Q: The target is the bacterial transcriptional regulator MraZ: MRASGLWITMYMKWENVDKPVDSVDNFKYMLIGEYLHTIDQKNRVSVPSKFRKDLGKIVVLTRGLDKCLFLYPLAHWKELAEKLAKLPWGKAEHRSFIRAMIAGATDIEVDSLGRILLPDYLKVYARLSDTAQIVGLYNRVEIWNPELWARYSEVTKDNIEMIAEKLGELGLY

The starting design is a 74-residue minibinder: SEEEIAELDAEHDADQEKREETYNRIQEEKRNAPPEEREQYRKQQRDVLRQIRRAGAEFRKARAELEEELRRAQ

Predicted complex (target, then binder):
């Protein structure tokens, strides 16, 4: 499923407003890289060891775009939620986006072995079974079905110039 | 028995962890490889994923059989 143009535009505004130049001075998060981890019988998946310091002991998991999951450090989630609460509520699309992002979110403890429990409804949404591809995106993590991630990555590599041009049109590149 | 189930779980977890390590090692090699060589690494990664899924399915079946045997013995 592809996100609509409105949803992509709203999500990009949310993420870009939340990435001011001042946040670079803090160096709070350096979540980068791709890792595969298996999901055990109890629906737990390891957080890559490189991510554990930045993610902390409590993380927020929610439905992401493109059938993946978004995983945030708790403090970053709170900042985003506060900014989301300030969006104009006059348009139904804004309210629907906010409800989908917040109502679908759950906080999860990272256990002593560095694992998180994937609630069944999120596992189903992201089509996860035995494995998850865990991808760092600087200030958040995405959790993907590995086959979907591989397909997404190949399409992105094939279209990188077109994507860069579109980002320039939006003033983001 | 409960001991057999514990042993099955431990062996499965260890084997899957090795498959994870194999996949991630291939990912690193692929990232450093010339573009024309990357498809062979993707093929190896797909094979490792198939192995992980097959092992998971076999484990779930074997575990379910041991659980049934334990339940009947009680």
């Amino acid at each position: 499923m592809r996100a609509s143009g409105l949803w992509i535009t709203m999500y990009m505004k949310w993420e870009n407003v939340d990435k001011p130049v001042d946040s670079v001075d803090n160096f709070k998060y350096m979540l980068i890289g791709e890792y595969l981890h298996t999901i055990d019988q109890k629906n737990r998946v390891s957080v890559p060891s490189k991510f554990r310091k930045d993610l902390g002991k409590i993380v927020v998991l929610t439905r992401g775009l493109d059938k993946c999951l978004f995983l945030y450090p708790l403090a970053h989630w709170k900042e985003l939620a506060e900014k989301l609460a300030k969006l104009p509520w006059g348009k139904a699309e804004h309210r629907s986006f906010i409800r989908a992002m917040i109502a679908g979110a759950t906080d999860i403890e990272v256990d002593s072995l560095g694992r998180i429990l994937l609630p069944d409804y999120l596992k189903v949404y992201a089509r996860l079974s035995d494995t998850a591809q865990i991808v760092g995106l600087y200030n958040r993590v995405e959790i993907w079905n590995p086959e979907l991630w591989a397909r997404y990555s190949e399409v992105t590599k094939d279209n990188i110039e077109m994507i860069a041009e579109k980002l320039g049109e939006l003033g983001l590149y | 028995s409960e001991e057999e189930i514990a042993e099955l779980d431990a062996e499965h977890d260890a084997d899957q962890e090795k498959r994870e390590e194999t996949y991630n090692r291939i990912q690193e090699e692929k990232r450093n490889a010339p573009p024309e060589e990357r498809e062979q690494y993707r093929k190896q990664q797909r094979d490792v994923l198939r192995q992980i899924r097959r092992a998971g399915a076999e484990f779930r079946k074997a575990r379910a059989e041991l659980e049934e045997e334990l339940r009947r013995a009680q």

How does it sit on the target?

A: All structures and binding effects here are computed, not measured in a laboratory. The binder uses two helices. On the first, Gln16, Glu20, Tyr23, Asn24 and Gln27 follow a target strand from Thr38 to Glu34. On the second, Leu49 rests against the target's Leu36, Thr131 and Pro146, and Ile52 against Thr38 and Thr131. Binder residues Arg42, Arg53 and Arg60 form salt bridges with the target's Glu154, Glu147 and Asp130, respectively.

Q: What happens with glutamate in place of Asp13 and lysine in place of Arg63?

A: Predicted affinity increases. Asp13, on the first helix, has no steady contact, whereas the longer glutamate forms a salt bridge with the target's Arg115. Position 63, on the second helix, only grazes the target's Gln41 either way. The new bridge is a plausible cause, though the mutations are not tested separately. This candidate becomes the working design.

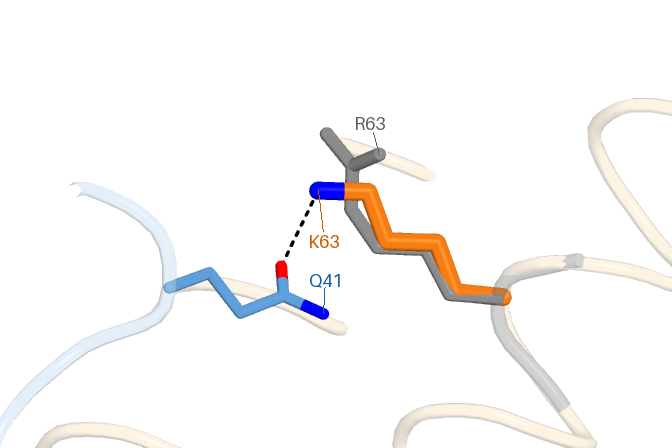
Lysine in place of Arg63 near the target's Gln41, with the old binder laid onto the new pose; close-ups show old side chains gray, new ones orange and target residues blue. Each close-up shows one of several predicted models, with close polar atoms joined by dashes; a bond that most other predictions lack is treated as absent in the text.

Q: And phenylalanine in place of Leu49?

A: This is a better predicted binder, and the mutation is kept. The ring meets the same target residues, Leu36, Thr131 and Pro146, and may cover that largely nonpolar patch more fully. Elsewhere, the binder's Arg53 gains a salt bridge with the target's Asp130, while its Asn24 and Ile52 lose packing.

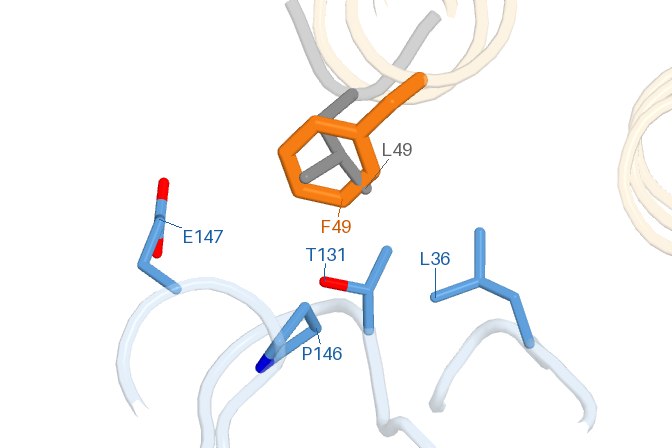
Phenylalanine in place of Leu49, with the target's Leu36, Thr131, Pro146 and Glu147.

Q: What about asparagine in place of Glu13, isoleucine in place of Gln16 and leucine in place of Phe49?

A: Predicted affinity is much lower, and the binder finds no reliable placement. The candidate gives up the charge that pairs with the target's Arg115, the amide against Thr38 and the ring against Leu36. With no trustworthy new contacts to inspect, the cause is unclear, and the working design stands.

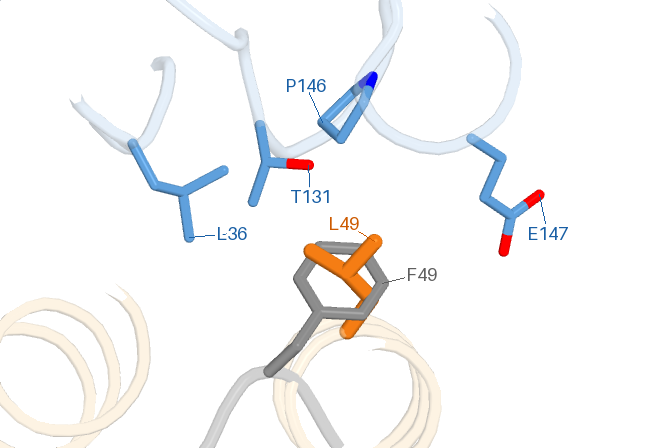
Leucine in place of Phe49, with the target's Leu36, Thr131, Pro146 and Glu147.

Q: Suppose it is isoleucine in place of Gln16, alanine in place of Glu20 and leucine in place of Phe49?

A: Together they are predicted to improve binding, and all are carried forward. The binder shifts on the target. Glu20's hydrogen bonds to the target's His37 and Thr38 disappear, and the small alanine lies against Leu36. Ile16 reaches the target's Asp130 as well as Thr38, while Leu49 now sits against Pro146 and Glu147.

Earlier in the first helix, His12 gains a hydrogen bond to the target's Asp130, Asp9 meets Gln41, and Glu13 settles against Asp40 and Gln41. Shortening side chain 20 may let the helix seat differently, outweighing the lost hydrogen bonds.

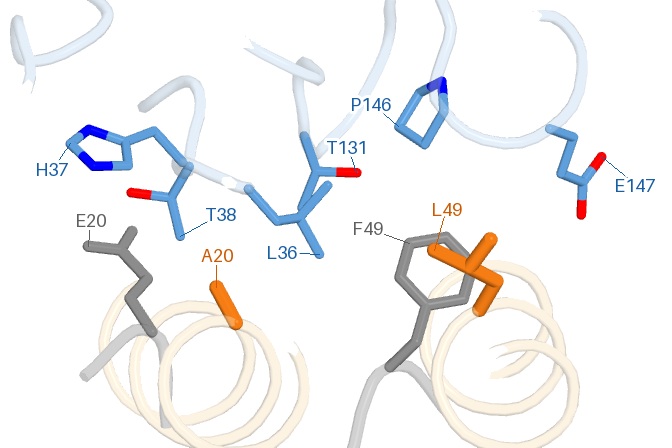
Leucine in place of Phe49 and alanine in place of Glu20, with target residues including Leu36, His37, Thr38 and Pro146.

Q: How does tyrosine in place of His12 fare, with aspartate in place of Glu13?

A: Predicted affinity decreases, so neither is kept. Tyrosine still hydrogen-bonds to the target's Asp130, but the binder's Ile16 loses contact with that residue. The shorter Asp13 still touches the target's Asp40 and hydrogen-bonds to Gln41, but loses glutamate's packing on Gln41 and its bond to the backbone there. Either mutation could loosen the fit.

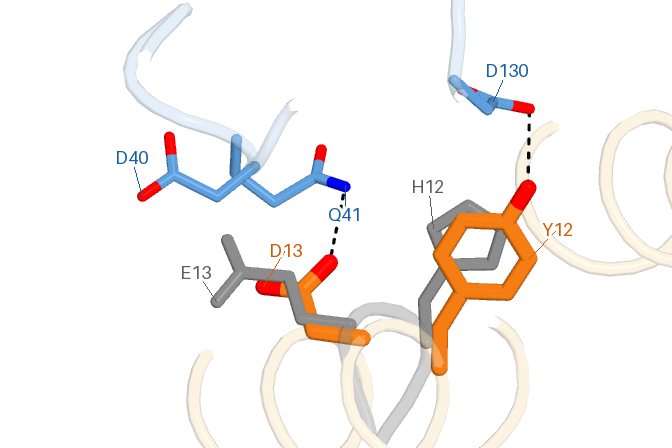
Aspartate in place of Glu13 and tyrosine in place of His12, with the target's Asp40, Gln41 and Asp130.

Q: And isoleucine in place of Glu13, with alanine in place of Leu49?

A: This is a far poorer predicted binder, with no dependable pose, and it is dropped. Isoleucine's side chain cannot hydrogen-bond to the target's Gln41, and alanine offers much less surface to Pro146 and Glu147. Weakening both helices' contacts at once may explain the loss.

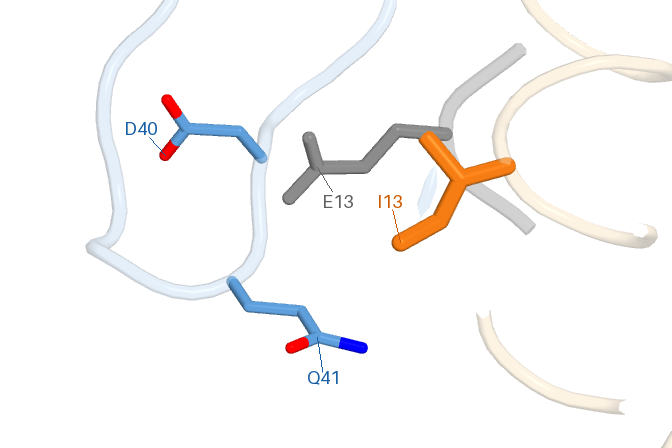
Isoleucine in place of Glu13, with the target's Asp40 and Gln41.

Q: What comes of glutamine in place of Glu17 and alanine in place of Glu28?

A: Predicted affinity is about the same, and the working design stays. Glutamine keeps glutamate's packing against the target's Thr38 and adds a hydrogen bond, perhaps worth little because it replaces bonds to water. Position 28, also on the first helix, makes no lasting contact in either form.

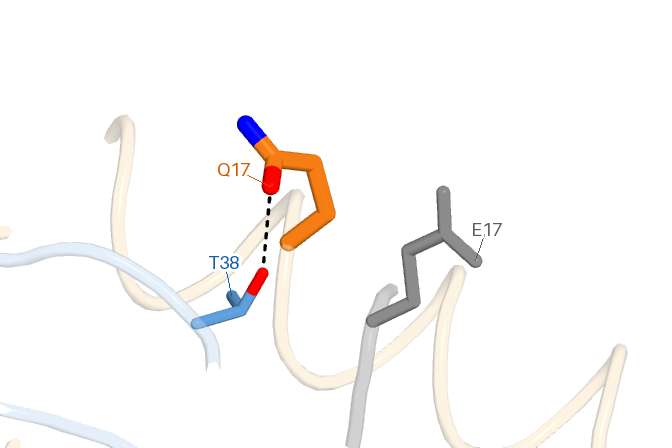
Glutamine in place of Glu17, with the target's Thr38.

Q: What about asparagine in place of Glu13 and tyrosine in place of Phe59?

A: Predicted binding hardly changes, so neither is adopted. Glu13 and Phe59, on different helices, both lie against the target's Gln41. Their replacements hydrogen-bond to it instead, and the binder's Ile16 slips off the target's Asp130. Trading packing for polar contacts appears to come out even.

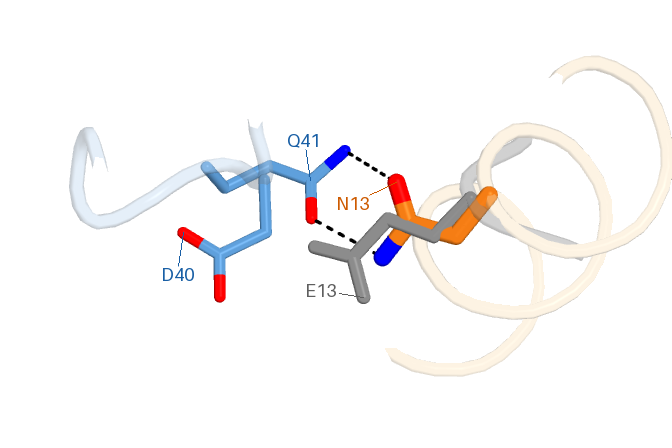
Asparagine in place of Glu13, with the target's Asp40 and Gln41.

Q: And glutamate in place of Asn24, with isoleucine in place of Arg42?

A: Predicted affinity falls sharply, and the candidate is discarded. Asn24 rests on the target's Leu36 and hydrogen-bonds to its backbone. Glutamate instead pairs with the target's Arg127, in a different pose. Ile42 touches nothing steadily, though it removes a positive charge near the target's Lys157. Losing the backbone bond is a likely but unisolated cause, since a carboxylate cannot donate hydrogen bonds as an amide can.

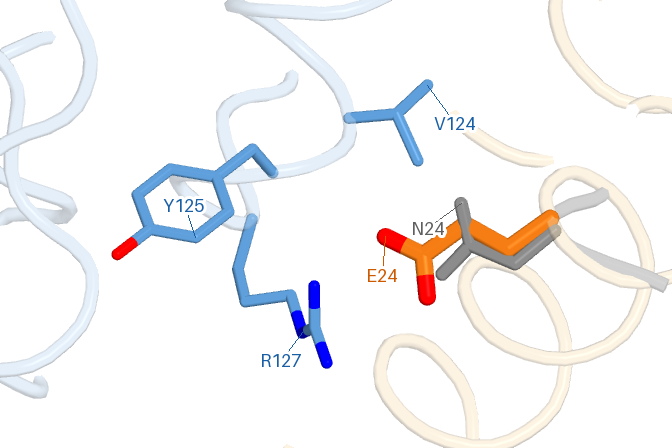
Glutamate in place of Asn24, with the target's Val124, Tyr125 and Arg127 and the old binder laid onto the new pose.

Q: What does histidine in place of Glu17 do?

A: It leaves predicted affinity essentially unchanged and is not kept. The ring leans on the target's Thr38 as glutamate does, suggesting that this contact needs no negative charge.

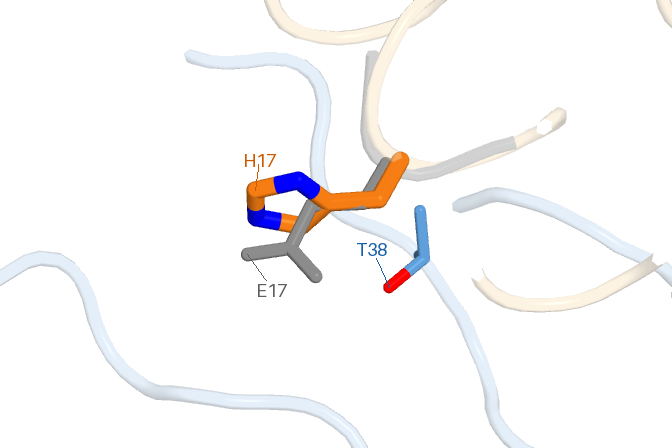
Histidine in place of Glu17, with the target's Thr38.

Q: How about arginine in place of Glu7, asparagine in place of Glu13 and tyrosine in place of Phe59?

A: This is a comparable predicted binder, and the working design remains. Asn13 and Tyr59 again replace packing on the target's Gln41 with hydrogen bonds. Position 7, early in the first helix, stays clear of the target, which may be why reversing its charge matters so little.

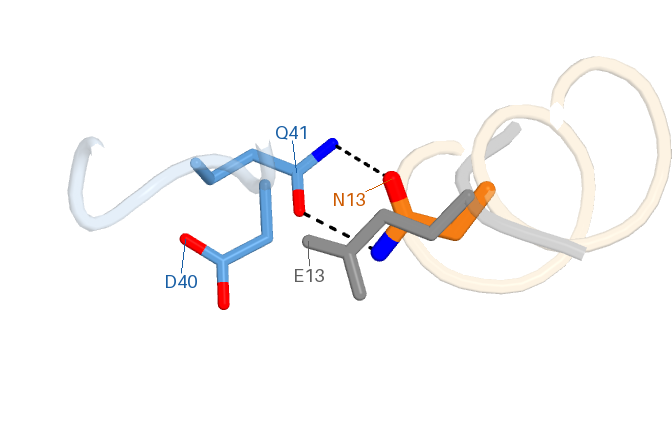
Asparagine in place of Glu13, beside the target's Asp40 and Gln41.

Q: And asparagine in place of Glu13 and tyrosine in place of Phe59, with glutamate in place of Thr22?

A: Predicted affinity holds level, and nothing is carried forward. The same hydrogen bonds to the target's Gln41 appear, and the binder's Ile16 loses touch with the target's Asp130. Neither residue at position 22, on the first helix, engages the target.

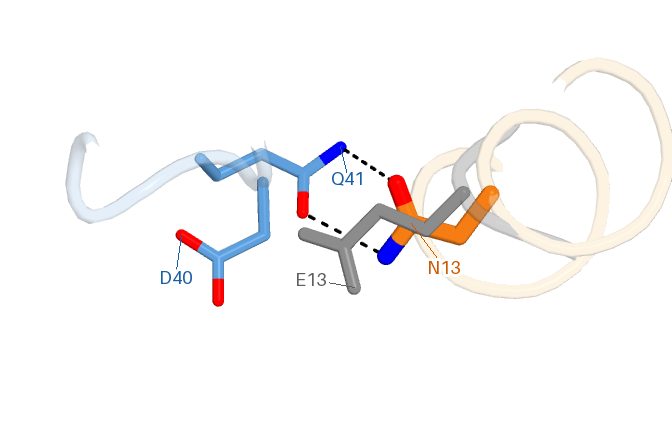
Asparagine in place of Glu13, near the target's Asp40 and Gln41.

Q: What about asparagine in place of Glu13 alone?

A: Predicted affinity is similar, so glutamate stays. Asparagine only brushes the target's Thr38, Asp40 and Gln41, so glutamate's closer contacts seem dispensable here. This candidate also differs from the earlier, much poorer predicted binder carrying Asn13, Ile16 and Leu49 only by having alanine in place of Glu20. In that setting, alanine accounts for the difference.

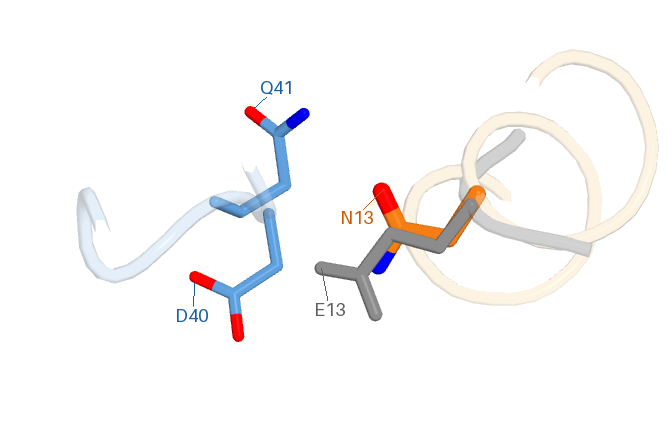
Asparagine in place of Glu13, next to the target's Asp40 and Gln41.

Q: What happens with aspartate in place of Tyr23, serine in place of Arg42 and glutamate in place of Leu49?

A: The set is predicted to impair binding severely, leaves no credible pose and is rejected. Tyr23 covers the target's Leu36, and Leu49 meets Pro146 and Glu147. Acids suit such nonpolar contacts poorly, and Glu49 could repel the target's Glu147. Serine removes the like charge near the target's Lys157, but its own effect cannot be separated.

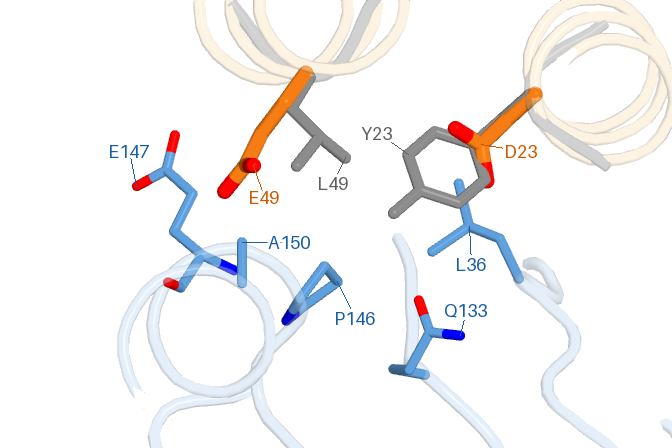
Glutamate in place of Leu49 and aspartate in place of Tyr23, laid onto the earlier pose, with target residues including Leu36, Pro146 and Glu147.

Q: And glutamate in place of Asp15, leucine in place of Arg46 and glutamate in place of Asp47?

A: Predicted affinity barely moves, and the working design is retained. None of the original residues contacts the target steadily. Of the replacements, only Leu46, on the second helix, skims the target's Ala150, apparently too lightly to matter.

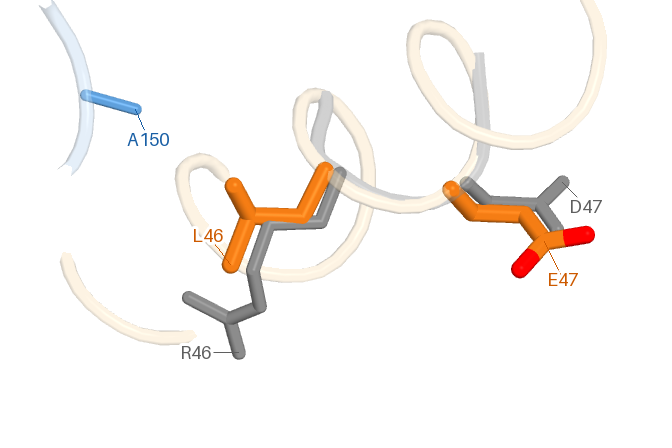
Leucine in place of Arg46 and glutamate in place of Asp47, with the target's Ala150.

Q: What of glutamine in place of Glu17, alanine in place of Asn32 and glutamate in place of Pro35?

A: The candidate is an equivalent predicted binder and is not adopted. Gln17 again adds a hydrogen bond to the target's Thr38. Binder positions 32 and 35, near the turn between the helices, stay out of the interface.

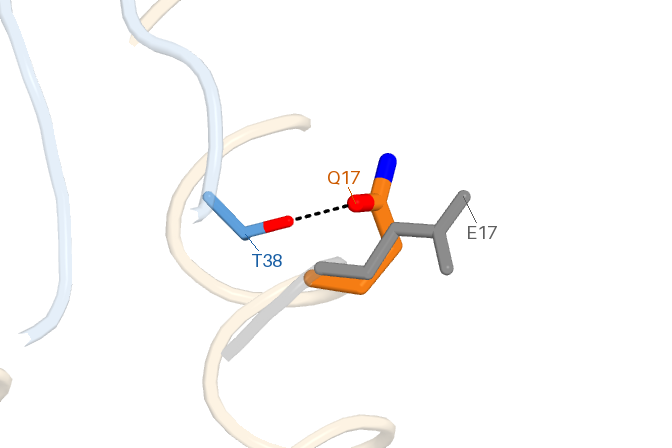
Glutamine in place of Glu17, beside the target's Thr38.

Q: And leucine in place of His12?

A: Predicted affinity is lower, so histidine stays. Leucine cannot supply the hydrogen bond to the target's Asp130, and only grazes it and Gln41. The binder's Ile16 and Phe59 also lose their packing on those residues. Histidine seems to steady this region, though the tyrosine candidate suggests that a hydrogen bond alone may not suffice.

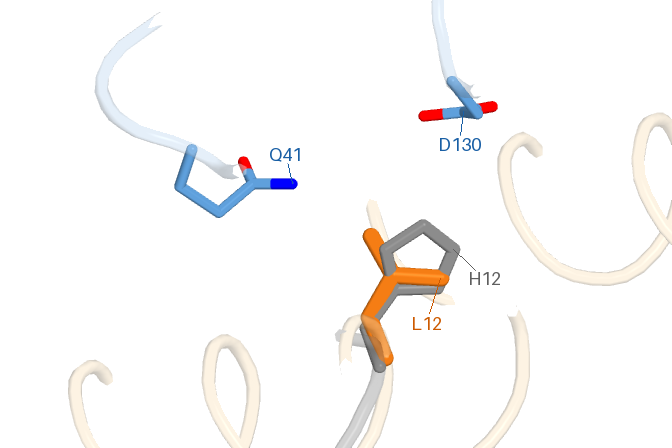
Leucine in place of His12, with the target's Gln41 and Asp130.

Q: What about valine in place of Asn24, tyrosine in place of Gly56 and tyrosine in place of Arg60?

A: Predicted affinity drops steeply, with no well-defined pose, and none is kept. Valine cannot make asparagine's hydrogen bond to the backbone of the target's Leu36. On the second helix, Tyr60 forfeits the salt bridge with the target's Asp130, and a ring may not fit where Gly56 just touches that aspartate. Any of these could contribute.

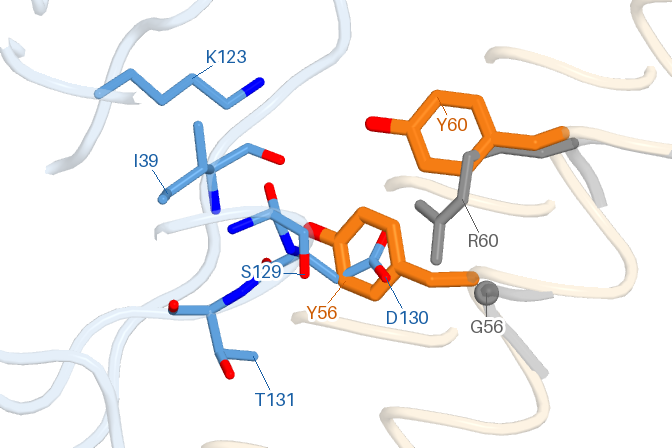
Tyrosine in place of both Arg60 and Gly56, laid onto the earlier pose, with target residues including Ser129, Asp130 and Thr131.

Q: Which design is best overall?

A: The working design with Glu13, Ile16, Ala20 and Lys63, and with Leu49 restored. Its predicted affinity is far higher than the starting design's, and its interface is modelled with confidence.

Its sequence is: SEEEIAELDAEHEADIEKRAETYNRIQEEKRNAPPEEREQYRKQQRDVLRQIRRAGAEFRKAKAELEEELRRAQ

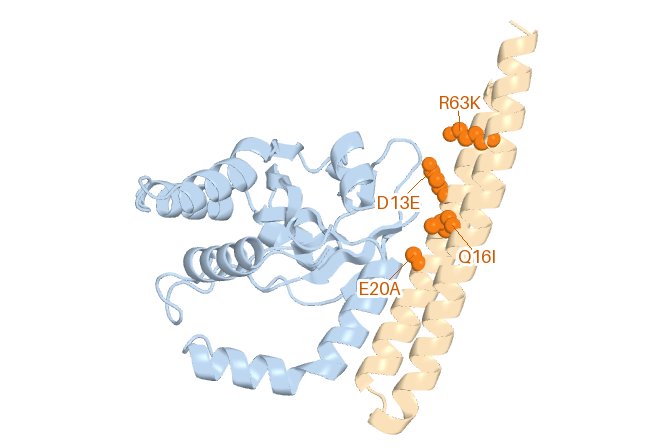
The whole final complex, with the target pale blue, the binder pale orange and side chains that differ from the start as orange spheres.

Q: What does this target want from a binder?

A: Along the target's strand at Leu36 and Thr38, the predictions favor nonpolar packing from Ile16, a small Ala20 and aromatic Tyr23, with Asn24's amide bonding to the backbone. Around the target's Asp130, they favor His12 as a hydrogen-bond partner and a positive Arg60. On the second helix, hydrophobic Leu49 and Ile52 cover the target's Pro146 and Thr131, while Arg53 pairs with Glu147. Binder positions 13, 17 and 59 accept some polar alternatives, and mutations outside the interface offer no predicted gain.

The predictions argue against leucine at binder position 12, and against glutamate at 20 alongside Asn13, Ile16 and Leu49. On the evidence of combined mutations only, they also disfavor replacing Asn24 or Arg60, putting an acid at 23 or 49, shrinking 49 to alanine and adding bulk at 56.